Researcher: How does a nanobody grip a largely helical surface that mixes water-avoiding aromatic rings with polar and positively charged side chains? The target is Coiled-coil-helix-coiled-coil-helix domain-containing protein 7, from Polyphaga, possibly a single domain of it.

Target: MKNKDAETLNPCLKEQEQTYKCFHENNFDKDACQLHIENYKTCKAFWNSVRSDRRRKGIYPLLPPVEEREHIKKEYLQAK

Starting nanobody: EVQLVESGGGLVQAGGSLRLSCVASGITLEGNSVAWYRQPPGNERDWVATISDGVTYYADSVKGRFTVSRDNAKNTLYLQMNSLEPEDTATYYCWDFDNVIWGQGTLVTVSS

Computed backbone of the complex, before any changes:
Amino acid sequence: MKNKDAETLNPCLKEQEQTYKCFHENNFDKDACQLHIENYKTCKAFWNSVRSDRRRKGIYPLLPPVEEREHIKKEYLQAK
Amino acid sequence: EVQLVESGGGLVQAGGSLRLSCVASGITLEGNSVAWYRQPPGNERDWVATISDGVTYYADSVKGRFTVSRDNAKNTLYLQMNSLEPEDTATYYCWDFDNVIWGQGTLVTVSS
């Protein structure tokens, strides 16, 4: 149950876990993990922009269900 | 200056409870991934718990006994520790993932 709740609420869970893994393997060296940190921040920014767009359009839930996220991600990235 | 300052550590008997605090200054914790780590004497620093976007995560060894929380108005991270065991003896550190900074640590000693 708790893993479902985490993934449901955090669309960047894998990116977060990858960054924590990097820190644990590299004695918390920021420079060694910079790409993971940037990947996580980019992920957060993307899904925040998706929430904002859906709010403007009246589409709920604001954060898409887990099973729809890959499709919706492709749509937003292609709509550039 | 950016600082994380832990407090609330001390000596407690097994089965007891403590609440640790981590007060941030110079940065805002709201929206960040923030965590507790602990370093038992003579051992490496181990992850304990994380709170990120309102979701909490726990190491298996502390699930059901420890609760991490954040008070955004006070810019403070908390760790409620219940049913403490001697194996919980460690220096507890606060960590802000987004800013990559540590606090100085607070010592928790659990006696039998």

Modeller: Every structure and outcome here is computed, and none comes from an assay. Numbering is sequential along each chain, with no antibody scheme. Initially, the binder's CDR3 loop covers target Tyr20, Phe23, Phe28 and Tyr40, CDR2 meets target Ala6, Leu9, Leu13 and Gln16, and CDR1 hydrogen-bonds to target Tyr20 and Lys44. Each step mutates the best binder so far, the incumbent.

Researcher: Does p.Ala35Trp/p.Tyr57Asn/p.Phe97Val strengthen the binder's hold?

Modeller: No, predicted binding weakens. Binder Tyr57 normally rests on target Ala6 and Leu13, and binder Phe97 on target Thr19, Tyr20, Phe23 and Tyr40. Both rings go, while tryptophan adds bulk beside target Tyr20. Lost packing or crowding could be responsible, but the variant has no reliable pose.

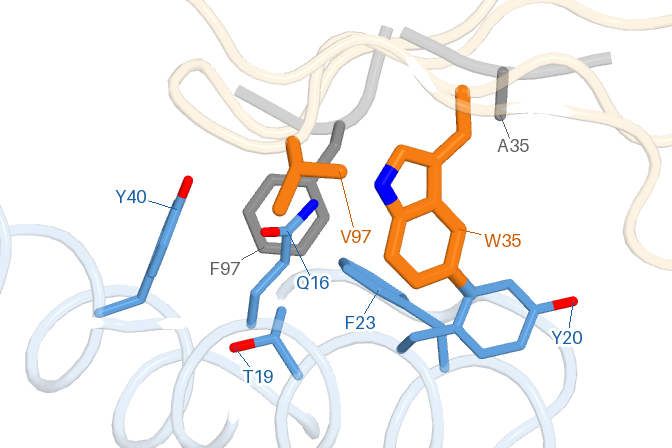
Mutations p.Phe97Val/p.Ala35Trp near target Tyr20, Phe23 and Tyr40, with old side chains gray, new ones orange and target residues blue. These views use one predicted model apiece and draw its polar contacts as dashes; the text counts only contacts that most of the models share.

Researcher: Is it correct that p.Ser33Asn/p.Trp95Phe/p.Phe97Tyr outperforms the incumbent?

Modeller: No, predicted performance is on par. The hydrogen bond from binder position 33 moves from target Tyr20 to Tyr40, and binder Asp98 gains a backbone bond to target Lys41. However, binder Phe95 misses target Tyr20, and binder Tyr97 misses target Thr19 and Tyr40. These changes may cancel, and the starting design stays.

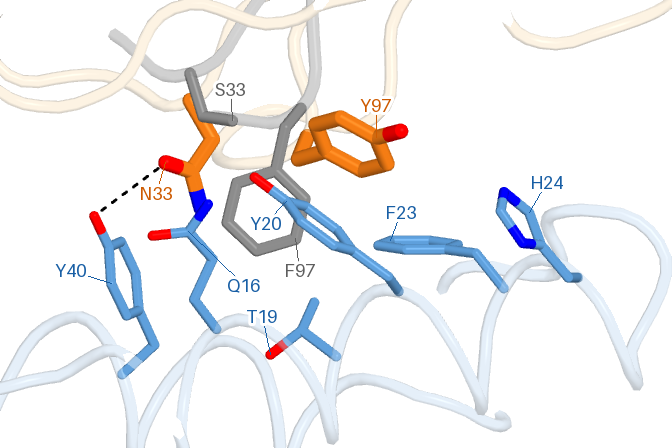
Mutations p.Phe97Tyr/p.Ser33Asn with target Tyr20, Phe23 and Tyr40.

Researcher: Does p.Trp95Val make the association less stable?

Modeller: Yes, the modelled association is less stable, with no dependable pose. This CDR3 tryptophan spans target Tyr20, Phe23 and Phe28. Valine is also hydrophobic, but probably too small to bridge those rings.

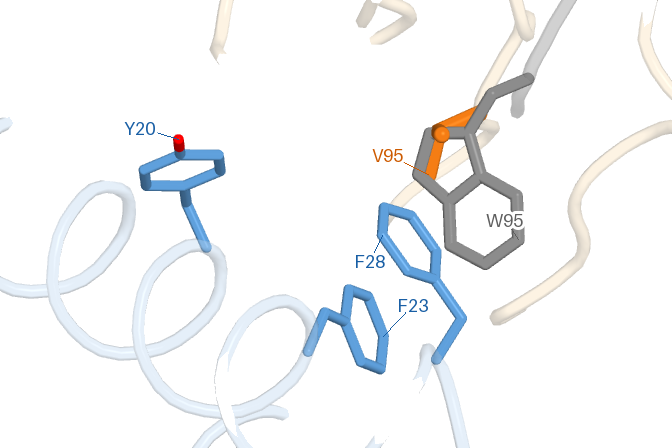
Mutation p.Trp95Val with target Tyr20, Phe23 and Phe28.

Researcher: Would p.Val55Ile disrupt binding?

Modeller: No, it enhances predicted binding and is carried forward. In CDR2, isoleucine keeps valine's contacts with target Ala6 and Leu9 and also reaches Asn10, so its extra carbon plausibly fills spare room. Farther away, binder Asp98 gains a backbone hydrogen bond to target Lys41.

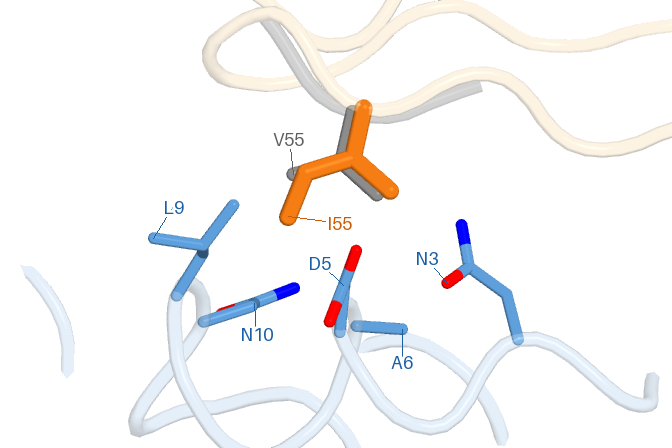
Mutation p.Val55Ile with target Ala6, Leu9 and Asn10.

Researcher: True or false: p.Thr56Tyr/p.Tyr57Gln binds less tightly than the incumbent.

Modeller: True, it is predicted to bind less tightly. Binder Thr56 has no persistent contact to lose, whereas binder Tyr57 lies against target Ala6 and Leu13. Removing that ring may be the cost, though the mutations come together and the variant's placement is uncertain.

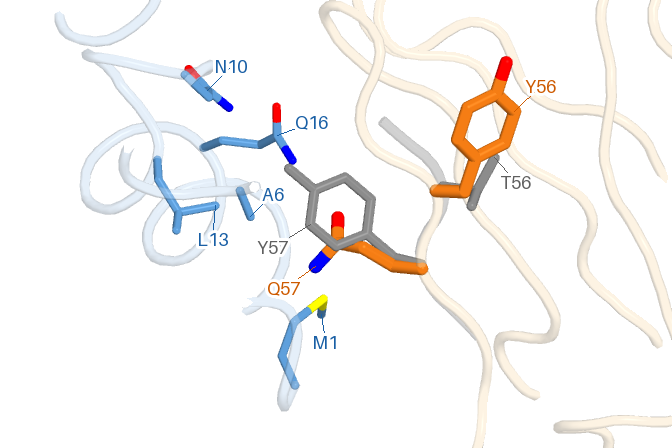
Mutations p.Tyr57Gln/p.Thr56Tyr, laid onto the earlier design's pose, with target Ala6, Asn10 and Leu13.

Researcher: Does p.Asn32Asp/p.Phe97Leu strengthen the hold?

Modeller: Yes, predicted binding strengthens greatly, and both mutations are kept. In the incumbent, binder Phe97 contacts target Thr19, Tyr20 and Tyr40; leucine reaches Phe23 as well. Binder Ser33 and Ala35 also settle against target Tyr40 and Tyr20, respectively. A smaller hydrophobic side chain may let the surfaces close up. Binder Asp32, like the asparagine, only grazes target Lys44, but its negative charge could help, so neither mutation gets sole credit.

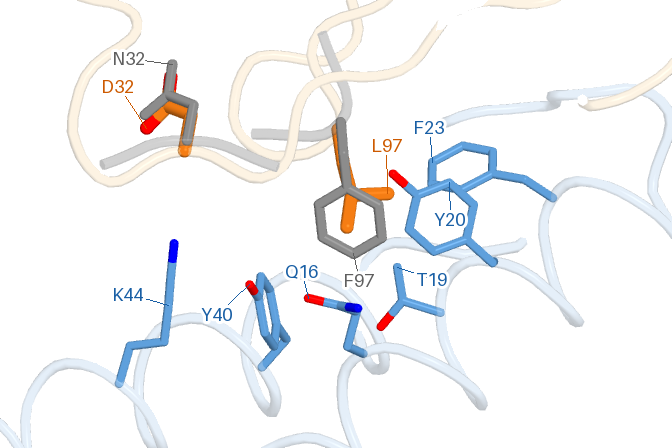
Mutations p.Phe97Leu/p.Asn32Asp with target Tyr20, Phe23, Tyr40 and Lys44.

Researcher: Is it correct that p.Val34Phe/p.Ser52Val outperforms this new incumbent?

Modeller: No, it is predicted to underperform badly. Binder Ser52 hydrogen-bonds to target Gln16 and Tyr40, which valine's side chain cannot do. Binder Val34 hardly meets target Tyr20, and a bulky ring there might distort CDR1. Without a trustworthy pose, both explanations remain inferences.

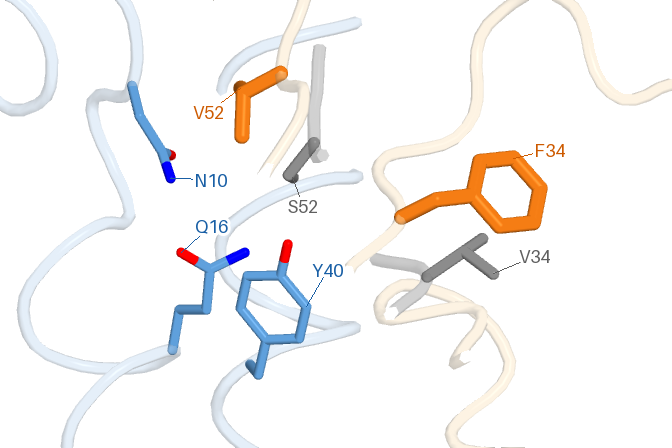
Mutations p.Ser52Val/p.Val34Phe with target Asn10, Gln16 and Tyr40.

Researcher: Does p.Tyr57Phe/p.Leu97Phe destabilize the association?

Modeller: Yes, computed stability falls sharply, and no clear pose emerges. Binder Tyr57 by now hydrogen-bonds to target Asn10, and phenylalanine lacks its hydroxyl. Restoring the ring at binder position 97 may also undo leucine's fit among the target aromatics. This step cannot separate the two effects.

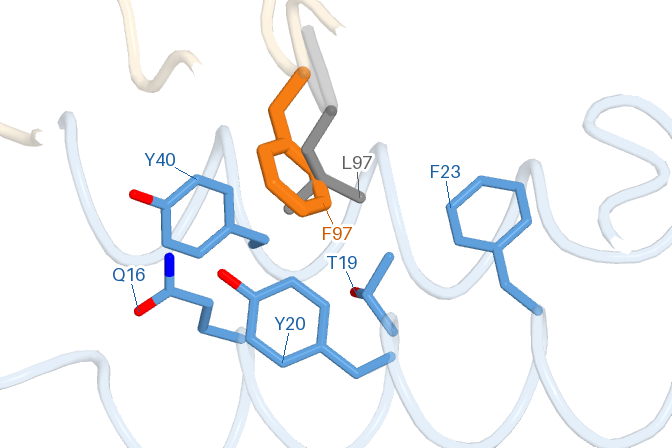
Mutation p.Leu97Phe with target Thr19, Tyr20, Phe23 and Tyr40.

Researcher: Would p.Leu97Arg disrupt binding?

Modeller: Yes, predicted binding is severely disrupted. Binder Leu97 nestles among target Thr19, Tyr20, Phe23 and Tyr40. The variant cannot be placed reliably, but burying a long, charged side chain in that largely nonpolar patch is probably expensive.

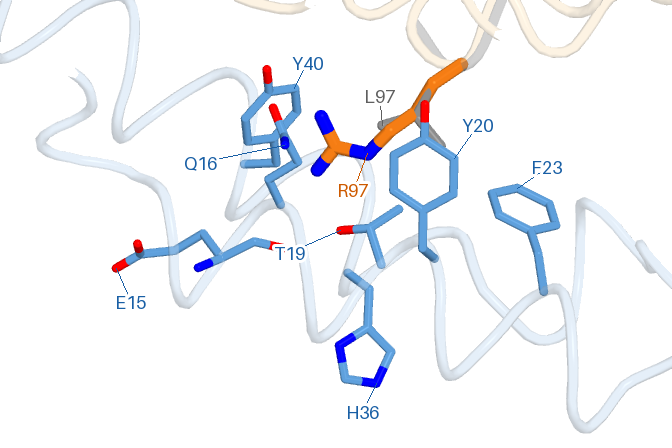
Mutation p.Leu97Arg, laid onto the earlier design's pose, with target Thr19, Tyr20, Phe23 and Tyr40.

Researcher: True or false: p.Gly31Asn binds less tightly than the incumbent.

Modeller: False; predicted binding is roughly equal. This CDR1 position keeps its backbone hydrogen bond to target Lys44 with either residue, so the added side chain seems to contribute little. Glycine stays.

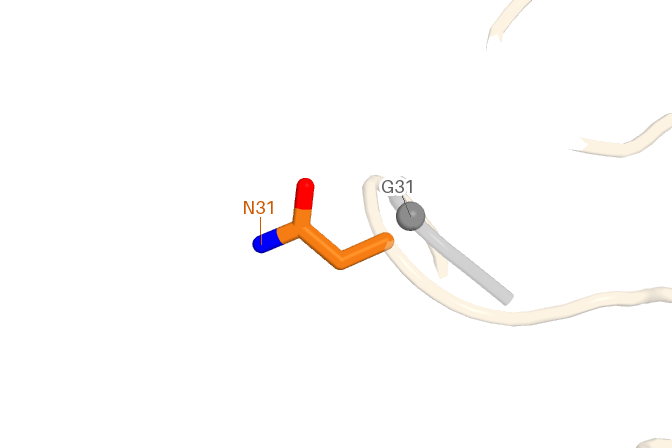
Mutation p.Gly31Asn, with no target residue near enough to draw.

Researcher: Does p.Ser52Asn/p.Ile55Thr strengthen the hold?

Modeller: No, modelled binding gets weaker. Binder Asn52 preserves serine's hydrogen bonds to target Gln16 and Tyr40. But where binder Ile55 sits against target Asn3, Leu9 and Asn10, the smaller, more polar threonine only brushes Leu9. That lost packing is the likelier cause.

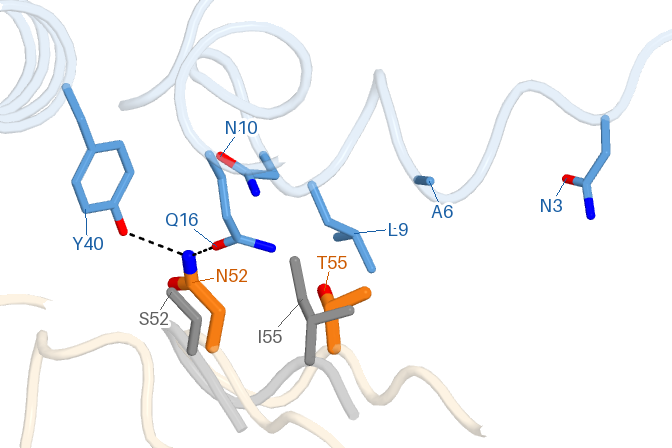
Mutations p.Ser52Asn/p.Ile55Thr with target Leu9, Asn10, Gln16 and Tyr40.

Researcher: Is it correct that p.Ser33Asp/p.Tyr58Phe/p.Trp95Tyr outperforms the incumbent?

Modeller: No, its predicted performance is far lower. Binder Asp33 forms a salt bridge with target Lys44 and hydrogen-bonds to Tyr40 instead of Tyr20, while binder position 58 gains a backbone bond to target Asn3. Yet binder Tyr95 keeps only target Phe23, losing Tyr20 and Phe28. The pose shifts, and despite new contacts elsewhere, binder Gly31 and Tyr37 lose their bonds to target Lys44 and His24, respectively. Losing tryptophan's broad ring may unseat the interface.

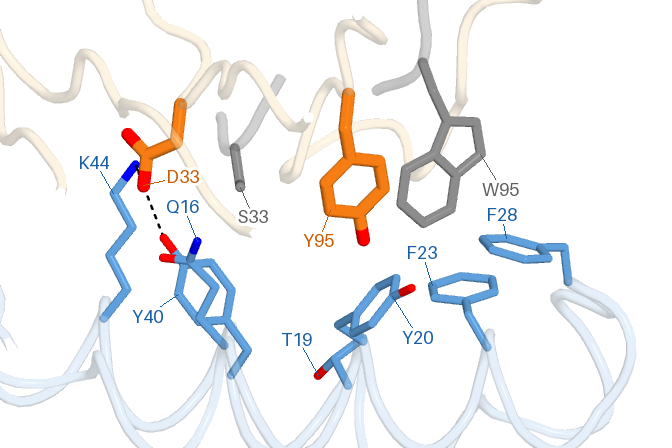
Mutations p.Ser33Asp/p.Trp95Tyr with target Tyr20, Phe23, Phe28, Tyr40 and Lys44.

Researcher: Does p.Tyr57Ser/p.Asp98Glu/p.Val100Trp make the association less stable?

Modeller: Yes, much less stable in the prediction. The binder's CDR3 actually gains contacts, with Glu98 adding target Tyr40 and Trp100 adding target Ile37. However, binder Ser57 gives up tyrosine's hold on target Ala6, Asn10 and Leu13. Binder Leu97 also leaves target Phe23, and binder Thr50 loses its bond to target Tyr20. The gains apparently cannot repay these losses.

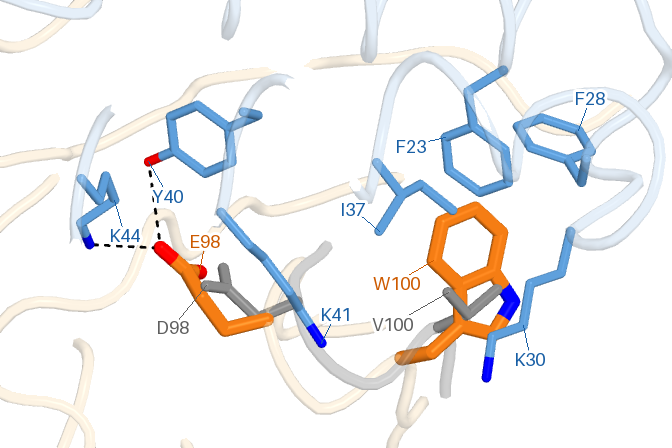
Mutations p.Val100Trp/p.Asp98Glu with target Phe23, Lys30, Ile37, Tyr40 and Lys44.

Researcher: Would p.Ser33Asp/p.Val34Leu/p.Ser52Asn disrupt binding?

Modeller: No, it enhances predicted binding, and all three mutations join the incumbent. Where binder Ser33 hydrogen-bonds only to target Tyr20, aspartate bonds to Gln16, Tyr20 and Tyr40, a carboxylate being well suited to amide and hydroxyl donors. Binder Asn52 keeps target Tyr40 and trades Gln16 for Lys44, binder Tyr57 exchanges target Leu13 for Gln16, and binder position 34 remains peripheral. The richer polar network probably helps, though no mutation is isolated. Both Asp33 and Asn52 appear in earlier losing variants, where their companions may be to blame.

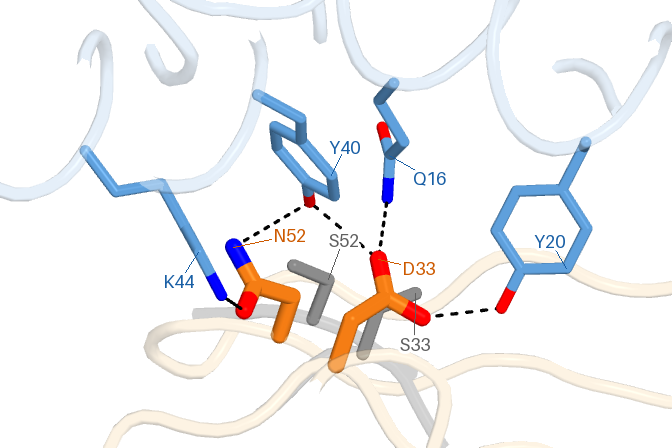
Mutations p.Ser33Asp/p.Ser52Asn with target Gln16, Tyr20, Tyr40 and Lys44.

Researcher: True or false: p.Gly31His/p.Asp33Glu/p.Asp53Glu binds less tightly than the incumbent.

Modeller: True, it is expected to bind less tightly. Binder Glu33 keeps aspartate's partners and adds a salt bridge to target Lys44. But binder His31 lacks glycine's backbone bond to that lysine, binder Glu53 loses the salt bridge to target Arg51, and binder Asn52 loses its bonds to target Tyr40 and Lys44. Side-chain length may matter here even when charge is conserved.

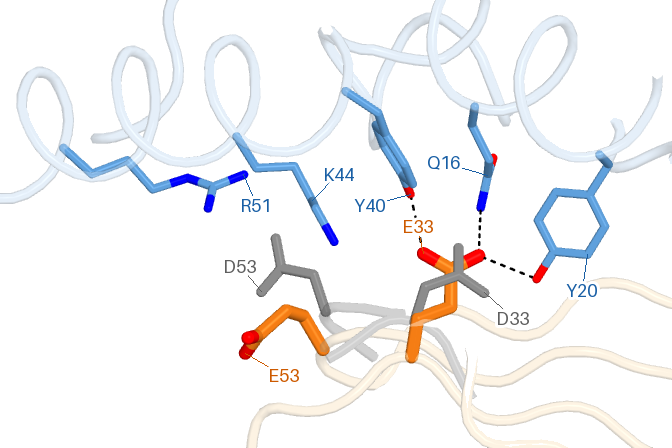
Mutations p.Asp33Glu/p.Asp53Glu with target Gln16, Tyr20, Tyr40, Lys44 and Arg51.

Researcher: Does p.Asp32Trp strengthen the hold?

Modeller: No, predicted binding weakens. Binder Asp32 only skims target Lys44, and tryptophan finds no lasting contact. Elsewhere, salt bridges from binder Asp53 to target Arg51 and from binder Asp98 to target Lys44 disappear, as does binder Ala35's contact with target Tyr20. The local contact explains little; the aspartate may act through loop shape or longer-range attraction.

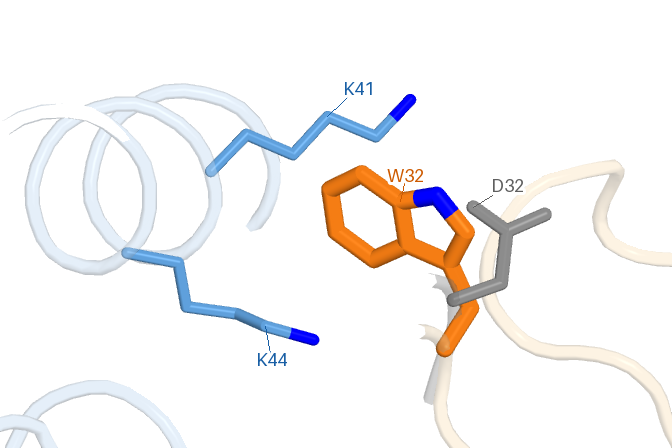
Mutation p.Asp32Trp with target Lys41 and Lys44.

Researcher: Which design is best overall?

Modeller: The one carrying p.Asn32Asp/p.Ser33Asp/p.Val34Leu/p.Ser52Asn/p.Val55Ile/p.Phe97Leu. It has a confidently modelled interface and is predicted to bind far better than the start.

Final nanobody: EVQLVESGGGLVQAGGSLRLSCVASGITLEGDDLAWYRQPPGNERDWVATINDGITYYADSVKGRFTVSRDNAKNTLYLQMNSLEPEDTATYYCWDLDNVIWGQGTLVTVSS

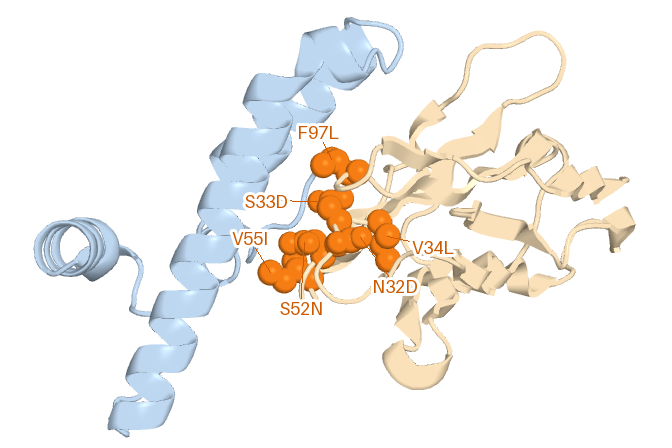
The whole final complex, with the target pale blue, the binder pale orange and side chains that differ from the start as orange spheres.

Researcher: What does this target want from a binder?

Modeller: The predictions favor fitted hydrophobic cover for target Tyr20, Phe23, Phe28 and Tyr40: a broad tryptophan at binder position 95 and a compact leucine at 97, flanked by binder Tyr37, Val100 and Trp102. In the binder's CDR2, they favor Ile55 for packing against target Leu9 and Asn10, and Tyr57 for both packing and hydrogen bonding. Every variant replacing that tyrosine fares worse, although each carries other mutations too.

They also favor short polar side chains, binder Asp33 and Asn52, facing target Gln16, Tyr20, Tyr40 and Lys44, with aspartates at binder positions 32, 53 and 98 near the target's basic Lys41, Lys44 and Arg51. They argue against shrinking binder Trp95, placing arginine at 97 or tryptophan at 32 and, less directly, against a small polar residue at 55 or a nonpolar one at 52. New contacts seem to help most when the existing anchors stay in place.